# Fitting a helical minibinder to a type 11 methyltransferase

A surface that mixes acidic and hydrophobic side chains poses an awkward problem: a binder gains by covering the oily groups, but pays for pulling water away from the charges beside them. This site on a type 11 methyltransferase from Bacteroidota is such a surface, with isoleucine and valine on its strands and aspartate and glutamate close by.

Target sequence: MIKVFKTNVNHPTDSDYLLEKVLMEKYPGFKINFDLEDCDNILRMEGSDFSTNDVVVLLDSCGFLCEELE

Starting binder, 75 residues: SLQAEIEEKQRDIEKFSRIFVPYTRLLAAVLAQGAGSPRNQAEIVRFQRRIIMSADIVIELHEDIRALRAEIAQQ

The predicted pose of the binder on its target:
Amino acid sequence: MIKVFKTNVNHPTDSDYLLEKVLMEKYPGFKINFDLEDCDNILRMEGSDFSTNDVVVLLDSCGFLCEELE
Amino acid sequence: SLQAEIEEKQRDIEKFSRIFVPYTRLLAAVLAQGAGSPRNQAEIVRFQRRIIMSADIVIELHEDIRALRAEIAQQ
């Protein structure tokens, strides 16, 4: 399952923290990356079945907004 | 099951294919207006990135389905 989110994560320090300390811990074995060169600050996640809402809530708990593309 | 995985990937193909087509139309519209302004250049880059990202994902999913079908054929 692949989901892509636009986010307001716009600095490498924040994306590195979220990836290494939050997302990889919650979603072990997932393929997860940020593309901050994209004007929408794209987050891509690929793995076993997972919920958009869980990702939205998780990023919100860290002070960030995200929304699944389309 | 392997068939359930194929069906999930087929749904993802449909999802990302729905993104690809509208961005192609948006890109064509912005190019028709002319690429001379910084705003139009930014929109061109944004739409191109969406097209490329969606196409890459669809290609990955098709390769995954091909592999799963080959695995089923060996059963």

All structures and binding outcomes here are computed predictions, with no measurements behind them. Each mutant is compared with the parent, meaning the best design so far, and every swap is in the binder.

## The acidic loop and the neighboring strands

Is Y23K+R46Y an upgrade?

Prediction: No, a large downgrade. In the parent, binder Arg46 lies against target Cys39 and forms a salt bridge with Asp40, while binder Tyr23 grazes target Glu70. The mutant cannot be placed reliably on the target. A neutral tyrosine cannot replace the salt bridge, though either swap could be responsible.

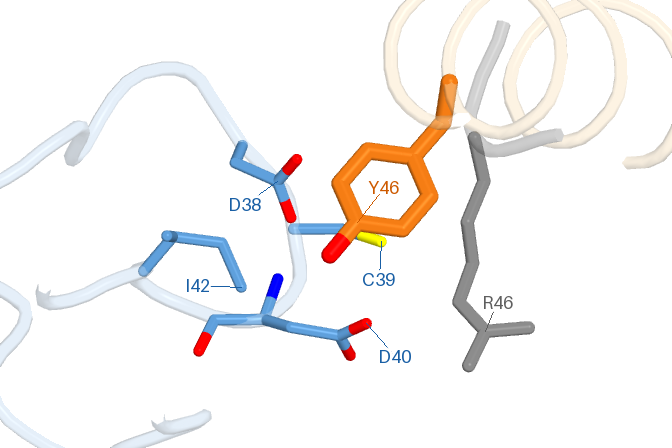
R46Y is laid onto the parent's pose near target Cys39 and Asp40, with the old side chain gray, the new one orange and target residues blue. In every panel, a dashed line is a polar contact in that particular model; only those that persist from model to model count as bonds in the text.

Does R50Y+M53L make this a weaker binder?

Prediction: Yes, much weaker. On helix 2 of the parent, Arg50 pairs with target Asp38 and Asp40 and leans on Ile42, while binder Met53 covers target Val4. No dependable binding position emerges for the mutant. Removing a positive charge from beside the acidic loop is a plausible cause.

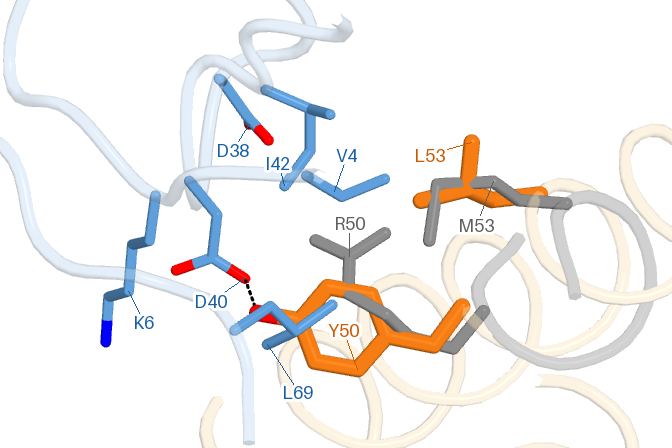
R50Y+M53L is shown with target Val4, Asp38, Asp40 and Ile42.

What does Y23Q+R50Y do to binding?

Prediction: It weakens binding sharply. The binder gives up Arg50 again, along with the ring that brushes target Glu70, and its placement becomes uncertain. Suspicion grows around R50Y, although it has not been tested alone.

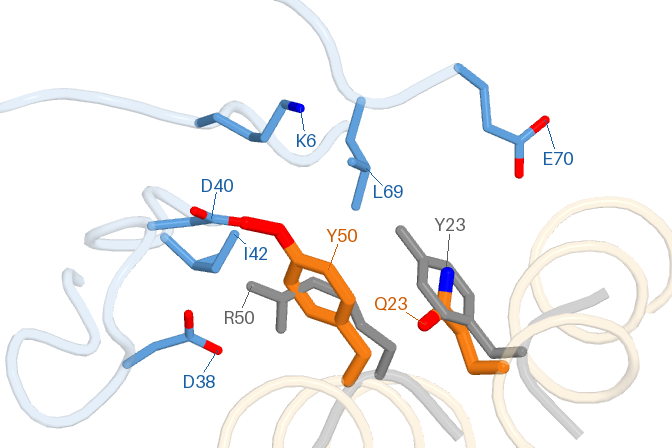
Y23Q+R50Y is shown with target Asp38, Asp40, Ile42 and Glu70.

Does S17T+M53L affect how the binder holds the target?

Prediction: It seems to: binding improves. Binder position 17 makes no lasting contact as serine or threonine. Where Met53 rested on target Val4, Leu53 lightly touches Val4, Ile42 and Leu69, and binder Ile19 gains contact with target Leu69. Leucine may let the helices settle differently over this hydrophobic patch, but the two swaps are not separated here. Both enter the new parent.

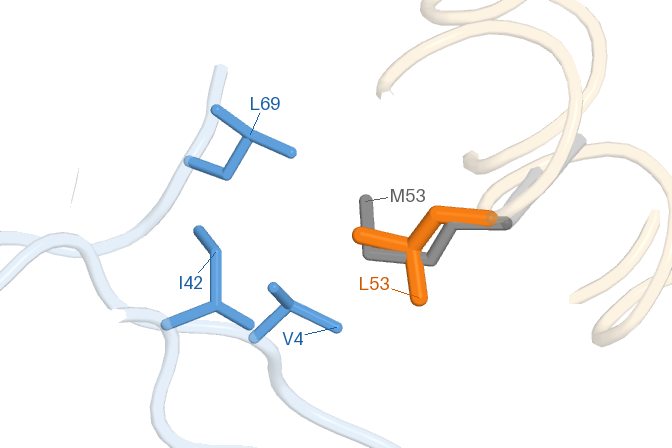
M53L is shown among target Val4, Ile42 and Leu69.

## The ends of the target chain and the binder's outer surface

Does E71Q weaken the interaction?

Prediction: No, it is essentially unaffected. Near the end of binder helix 2, neither Glu71 nor Gln71 engages the target. Binder Ile19 loses its contact with target Leu69 at no evident cost. The parent is kept.

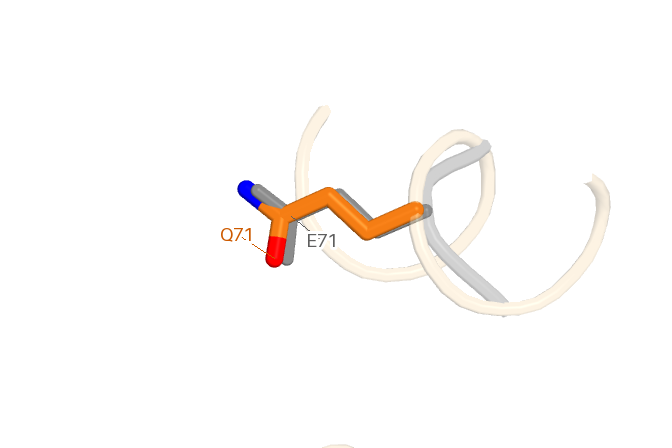
E71Q is shown with no target residue near enough to draw.

Does D12A+I57R enhance binding?

Prediction: No, it greatly reduces binding. Both parent residues hold target Ile2: Asp12 hydrogen-bonds to its backbone and Ile57 packs against it. Alanine cannot make that side-chain bond, and arginine brings charge to a hydrophobic contact. Either could explain why the mutant finds no convincing fit.

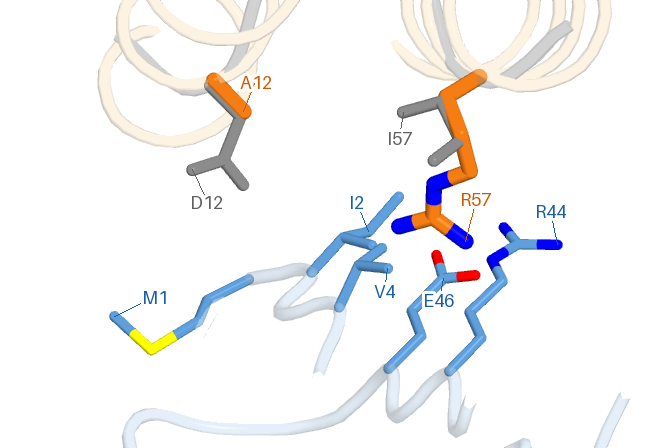
D12A+I57R is laid onto the parent's pose near target Met1, Ile2, Arg44 and Glu46.

Is Y23L+R50Y an upgrade?

Prediction: No, a steep downgrade. In this parent, Tyr23 skims target Leu69, while binder Arg50 bridges to target Asp38 and Asp40 and lies along Ile42 and Leu69. The mutant's position is unresolved. Arginine probably suits this boundary because it offers both a charged tip and a hydrocarbon stem, though the loss of Tyr23 may also count.

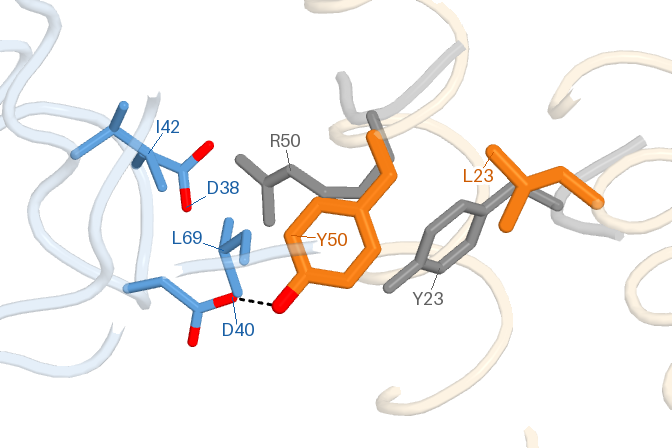
Y23L+R50Y is shown with target Asp38, Asp40, Ile42 and Leu69.

Does Y23F+D64L make this a weaker binder?

Prediction: Yes, far weaker. Binder Asp64 sits near the like charge of target Glu46, so removing it might seem helpful, yet the mutant has no reliable docking position. Leucine may be poorly suited to that polar spot, or binder Tyr23 may need its hydroxyl. The contacts do not settle the matter.

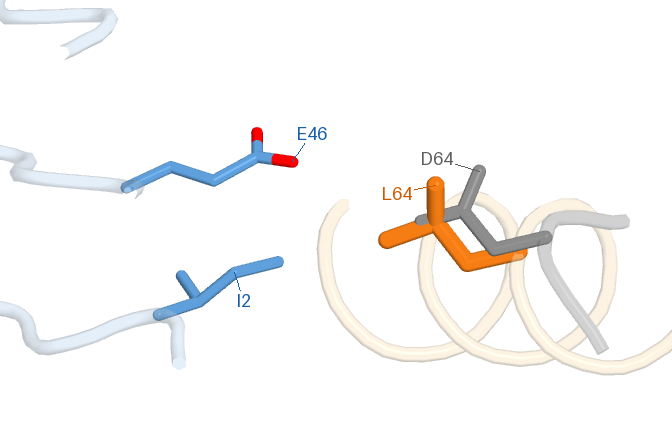
D64L is shown beside target Ile2 and Glu46.

What does I19M do to binding?

Prediction: It strengthens binding. On binder helix 1, Met19 touches target Leu69 and Glu70, just as isoleucine did. Elsewhere, binder Lys9 gains a salt bridge to target Glu46, while binder Arg49 and Arg50 lose their packing against target Glu37 and Ile42, respectively. The longer, more flexible methionine may allow a small, favorable shift. I19M joins the parent.

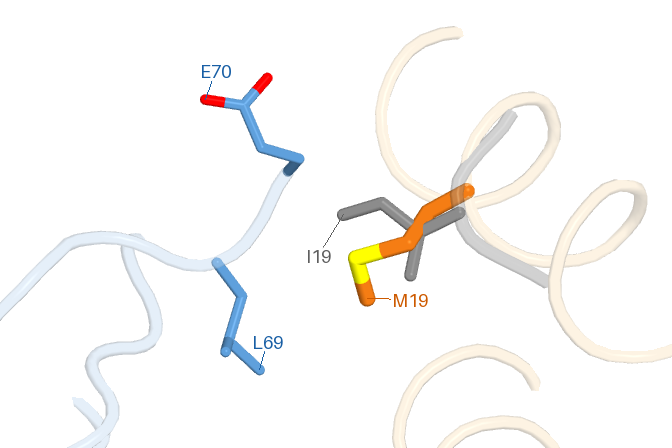
I19M is shown against target Leu69 and Glu70.

Does E8K+L61M affect binding?

Prediction: It seems to: binding weakens greatly. Binder position 8 trades packing against target Met1 for a salt bridge with Asp49, and binder Met61 keeps leucine's contact with target Ile2. However, binder Lys15 loses its hydrogen bond to the backbone of that isoleucine. The new charge pair apparently fails to repay the disturbance along this strand.

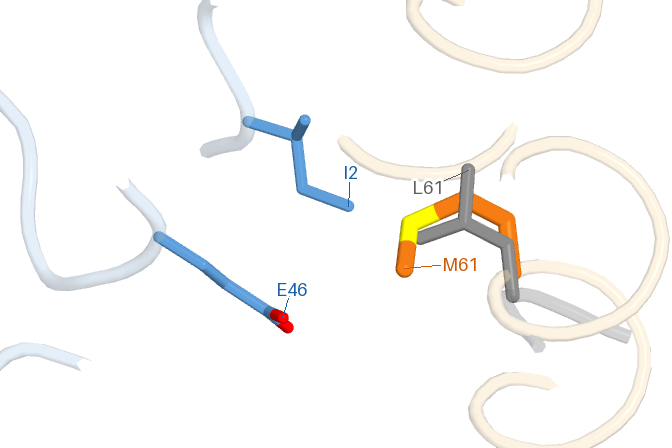
L61M is shown beside target Ile2 and Glu46.

## The hydrophobic patch and its surroundings

Does L53I weaken the interaction?

Prediction: Yes, severely. Binder Leu53 only brushes target Val4, Ile42 and Leu69, yet its isomer leaves no trustworthy complex. Isoleucine branches next to the backbone, unlike leucine and methionine, which both fit here. Shape therefore seems to matter beyond hydrophobicity.

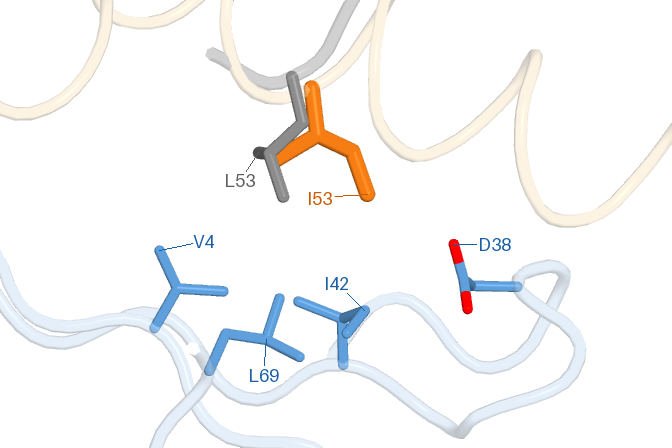
L53I is shown among target Val4, Asp38, Ile42 and Leu69.

Does I6V+M19I enhance binding?

Prediction: No, it reduces binding. Binder position 6 has no regular contact with the target in either form. The restored Ile19 touches target Glu70 but not Leu69, and the bridge from binder Lys9 to target Glu46 disappears. This agrees with the earlier gain from I19M alone, and Met19 stays.

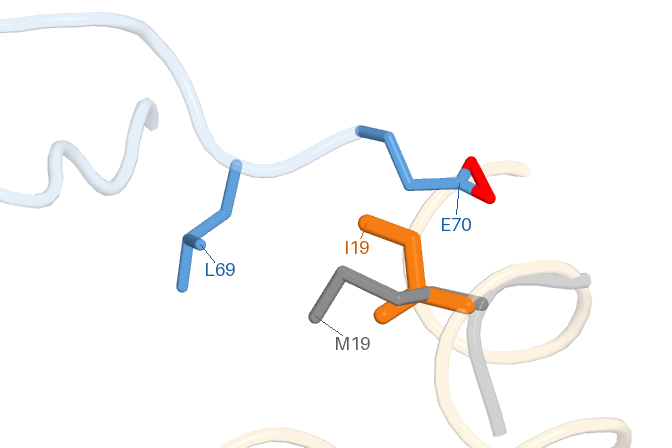
M19I is shown against target Leu69 and Glu70.

## The binder's outer surface and the acidic loop

Is E7D an upgrade?

Prediction: No, more of a sidegrade. The swap shortens an acidic side chain on binder helix 1 while preserving its charge, and neither version holds on to the target. It is not carried forward.

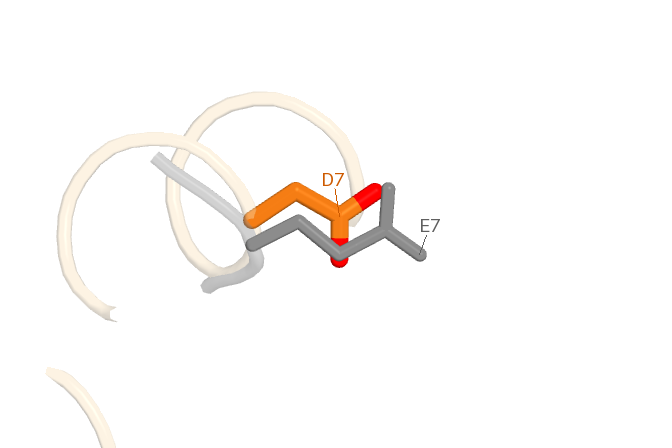
E7D is shown with no target residue in drawing range.

Does R39K make this a weaker binder?

Prediction: No, binding is about the same. Position 39 on binder helix 2 stays positive and still has no steady partner on the target. Unlike the arginines facing the acidic loop, it has no salt bridge to the target to lose. The parent keeps Arg39.

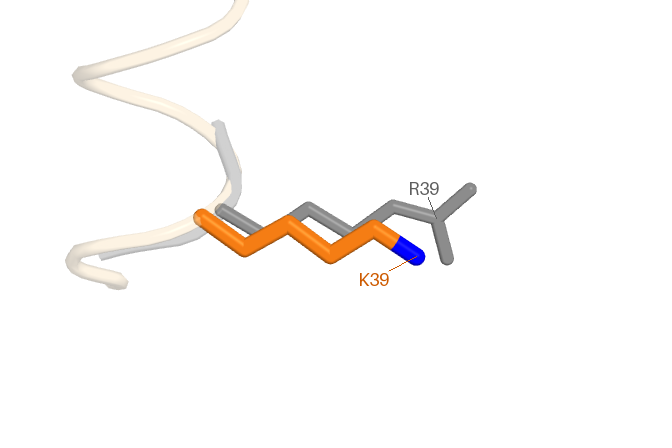
R39K is shown without any nearby target residue.

What does D12G+R50H do to binding?

Prediction: It weakens binding drastically. In the parent, Asp12 bonds to the backbone of target Ile2, and binder Arg50 pairs with target Asp40 while resting on Leu69. The mutant cannot be positioned with confidence. Glycine has no side chain and tends to loosen helices, while histidine is shorter than arginine and mostly neutral, so both swaps are suspects.

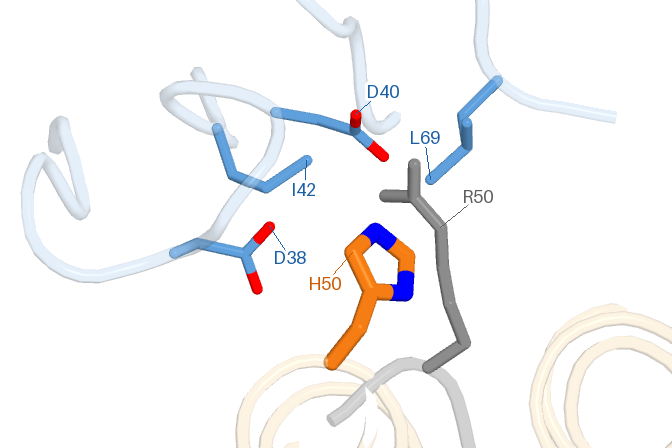
R50H is shown with target Asp38, Asp40, Ile42 and Leu69.

## Around the target's C-terminus

Does P22K+F47Y affect binding?

Prediction: It seems to: binding improves greatly. Binder Pro22 has no stable contact, whereas Lys22 hydrogen-bonds to the backbone of target Glu70. Binder Leu53 now sits firmly on target Val4, although binder Met19 lets go of target Glu70. Lysine suits an acidic chain end, and removing proline may also regularize helix 1. Binder position 47 makes no steady contact either way, but an indirect contribution remains possible. Both swaps enter the parent.

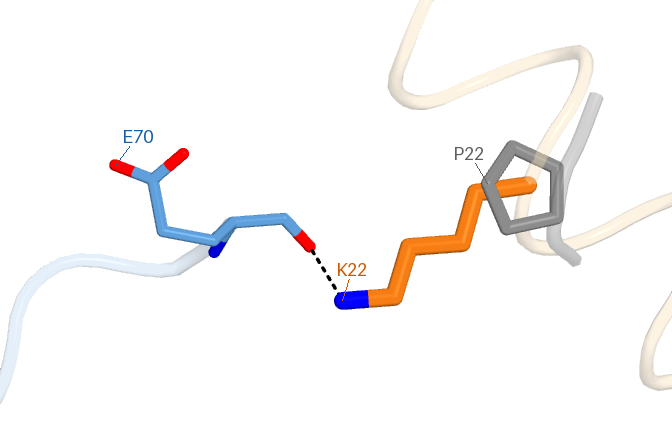
P22K is shown beside target Glu70.

Does T17S+I72M weaken the interaction?

Prediction: No, it is essentially unaffected. Neither binder position engages the target before or after. The harmless return to serine hints that M53L drove the earlier gain from S17T+M53L, though I72M clouds the comparison. The parent is unchanged.

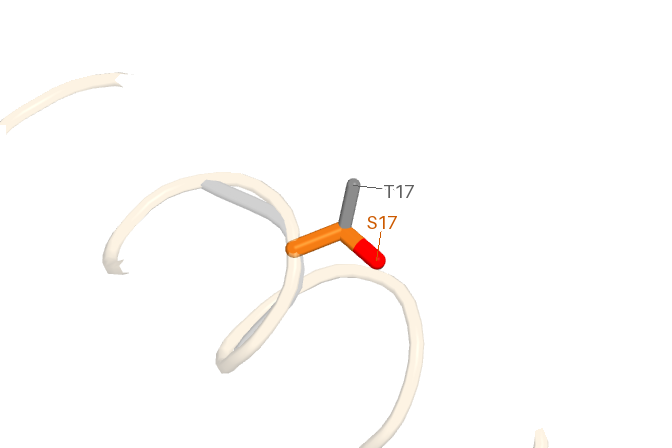
T17S is shown with no target residue close enough to include.

Does Y23R enhance binding?

Prediction: No, it reduces binding by a wide margin. Binder Arg23 keeps tyrosine's hydrogen bond to the backbone of target Glu70, and binder Glu60 even gains a salt bridge with target Lys31. But binder Lys22 loses its bond to Glu70, and binder Leu53 loses its packing on target Val4. Tyrosine may help seat this region, a reading consistent with the poor results of every mutant that replaces it.

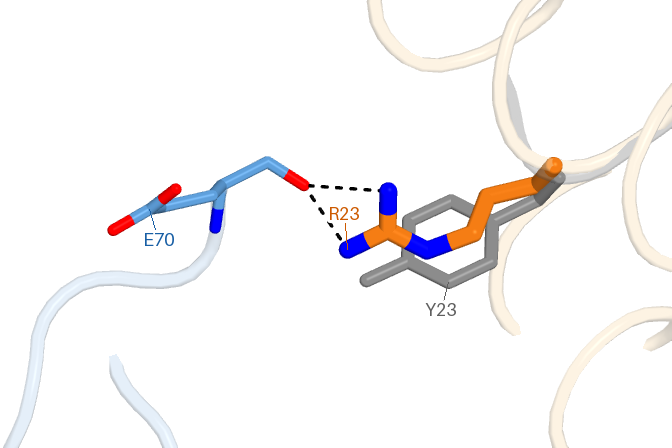
Y23R is shown beside target Glu70.

## The whole interface

The best design carries S17T+I19M+P22K+F47Y+M53L. It is predicted to bind far better than the starting binder, and its interface is modelled with confidence.

Final sequence: SLQAEIEEKQRDIEKFTRMFVKYTRLLAAVLAQGAGSPRNQAEIVRYQRRIILSADIVIELHEDIRALRAEIAQQ

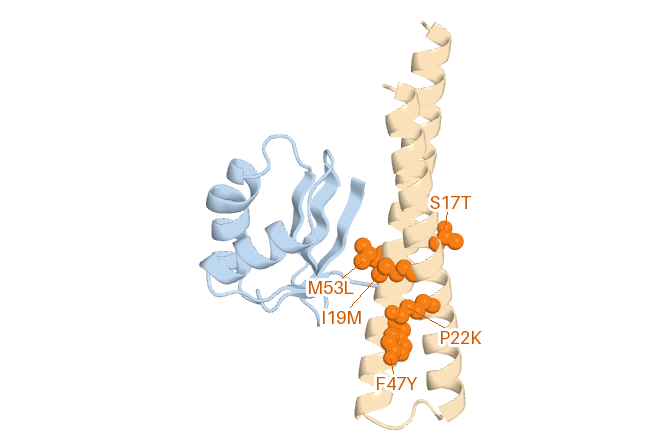
The final complex shows the target in pale blue and the binder in pale orange, with side chains that differ from the start as orange spheres.

The predictions favor a hydrophobic center bordered by specific polar contacts. Binder Phe16, Ile57 and Leu61 cover target Ile2, and binder Phe16 and Leu53 cover target Val4. Against target Leu69, methionine is favored over isoleucine at binder position 19.

At the border, the favored binder presents Arg46, Arg49 and Arg50 to the acidic cluster of target Asp35, Asp38 and Asp40. Binder Lys9, Lys15 and Glu60 pair with target Glu46, Glu68 and Arg44, respectively. Hydrogen bonds hold both ends of the target's backbone, with binder Asp12 and Lys15 reaching target Ile2, and binder Lys22 and Tyr23 reaching target Glu70.

The predictions argue most directly against isoleucine at binder position 53 and arginine at 23. Paired swaps also caution against proline at 22 and against replacing binder Asp12, Arg46, Arg50, Ile57 or Asp64. Conservative changes away from the interface generally offer little, and a new salt bridge appears to be a poor trade when it comes with lost packing and a lost backbone hydrogen bond.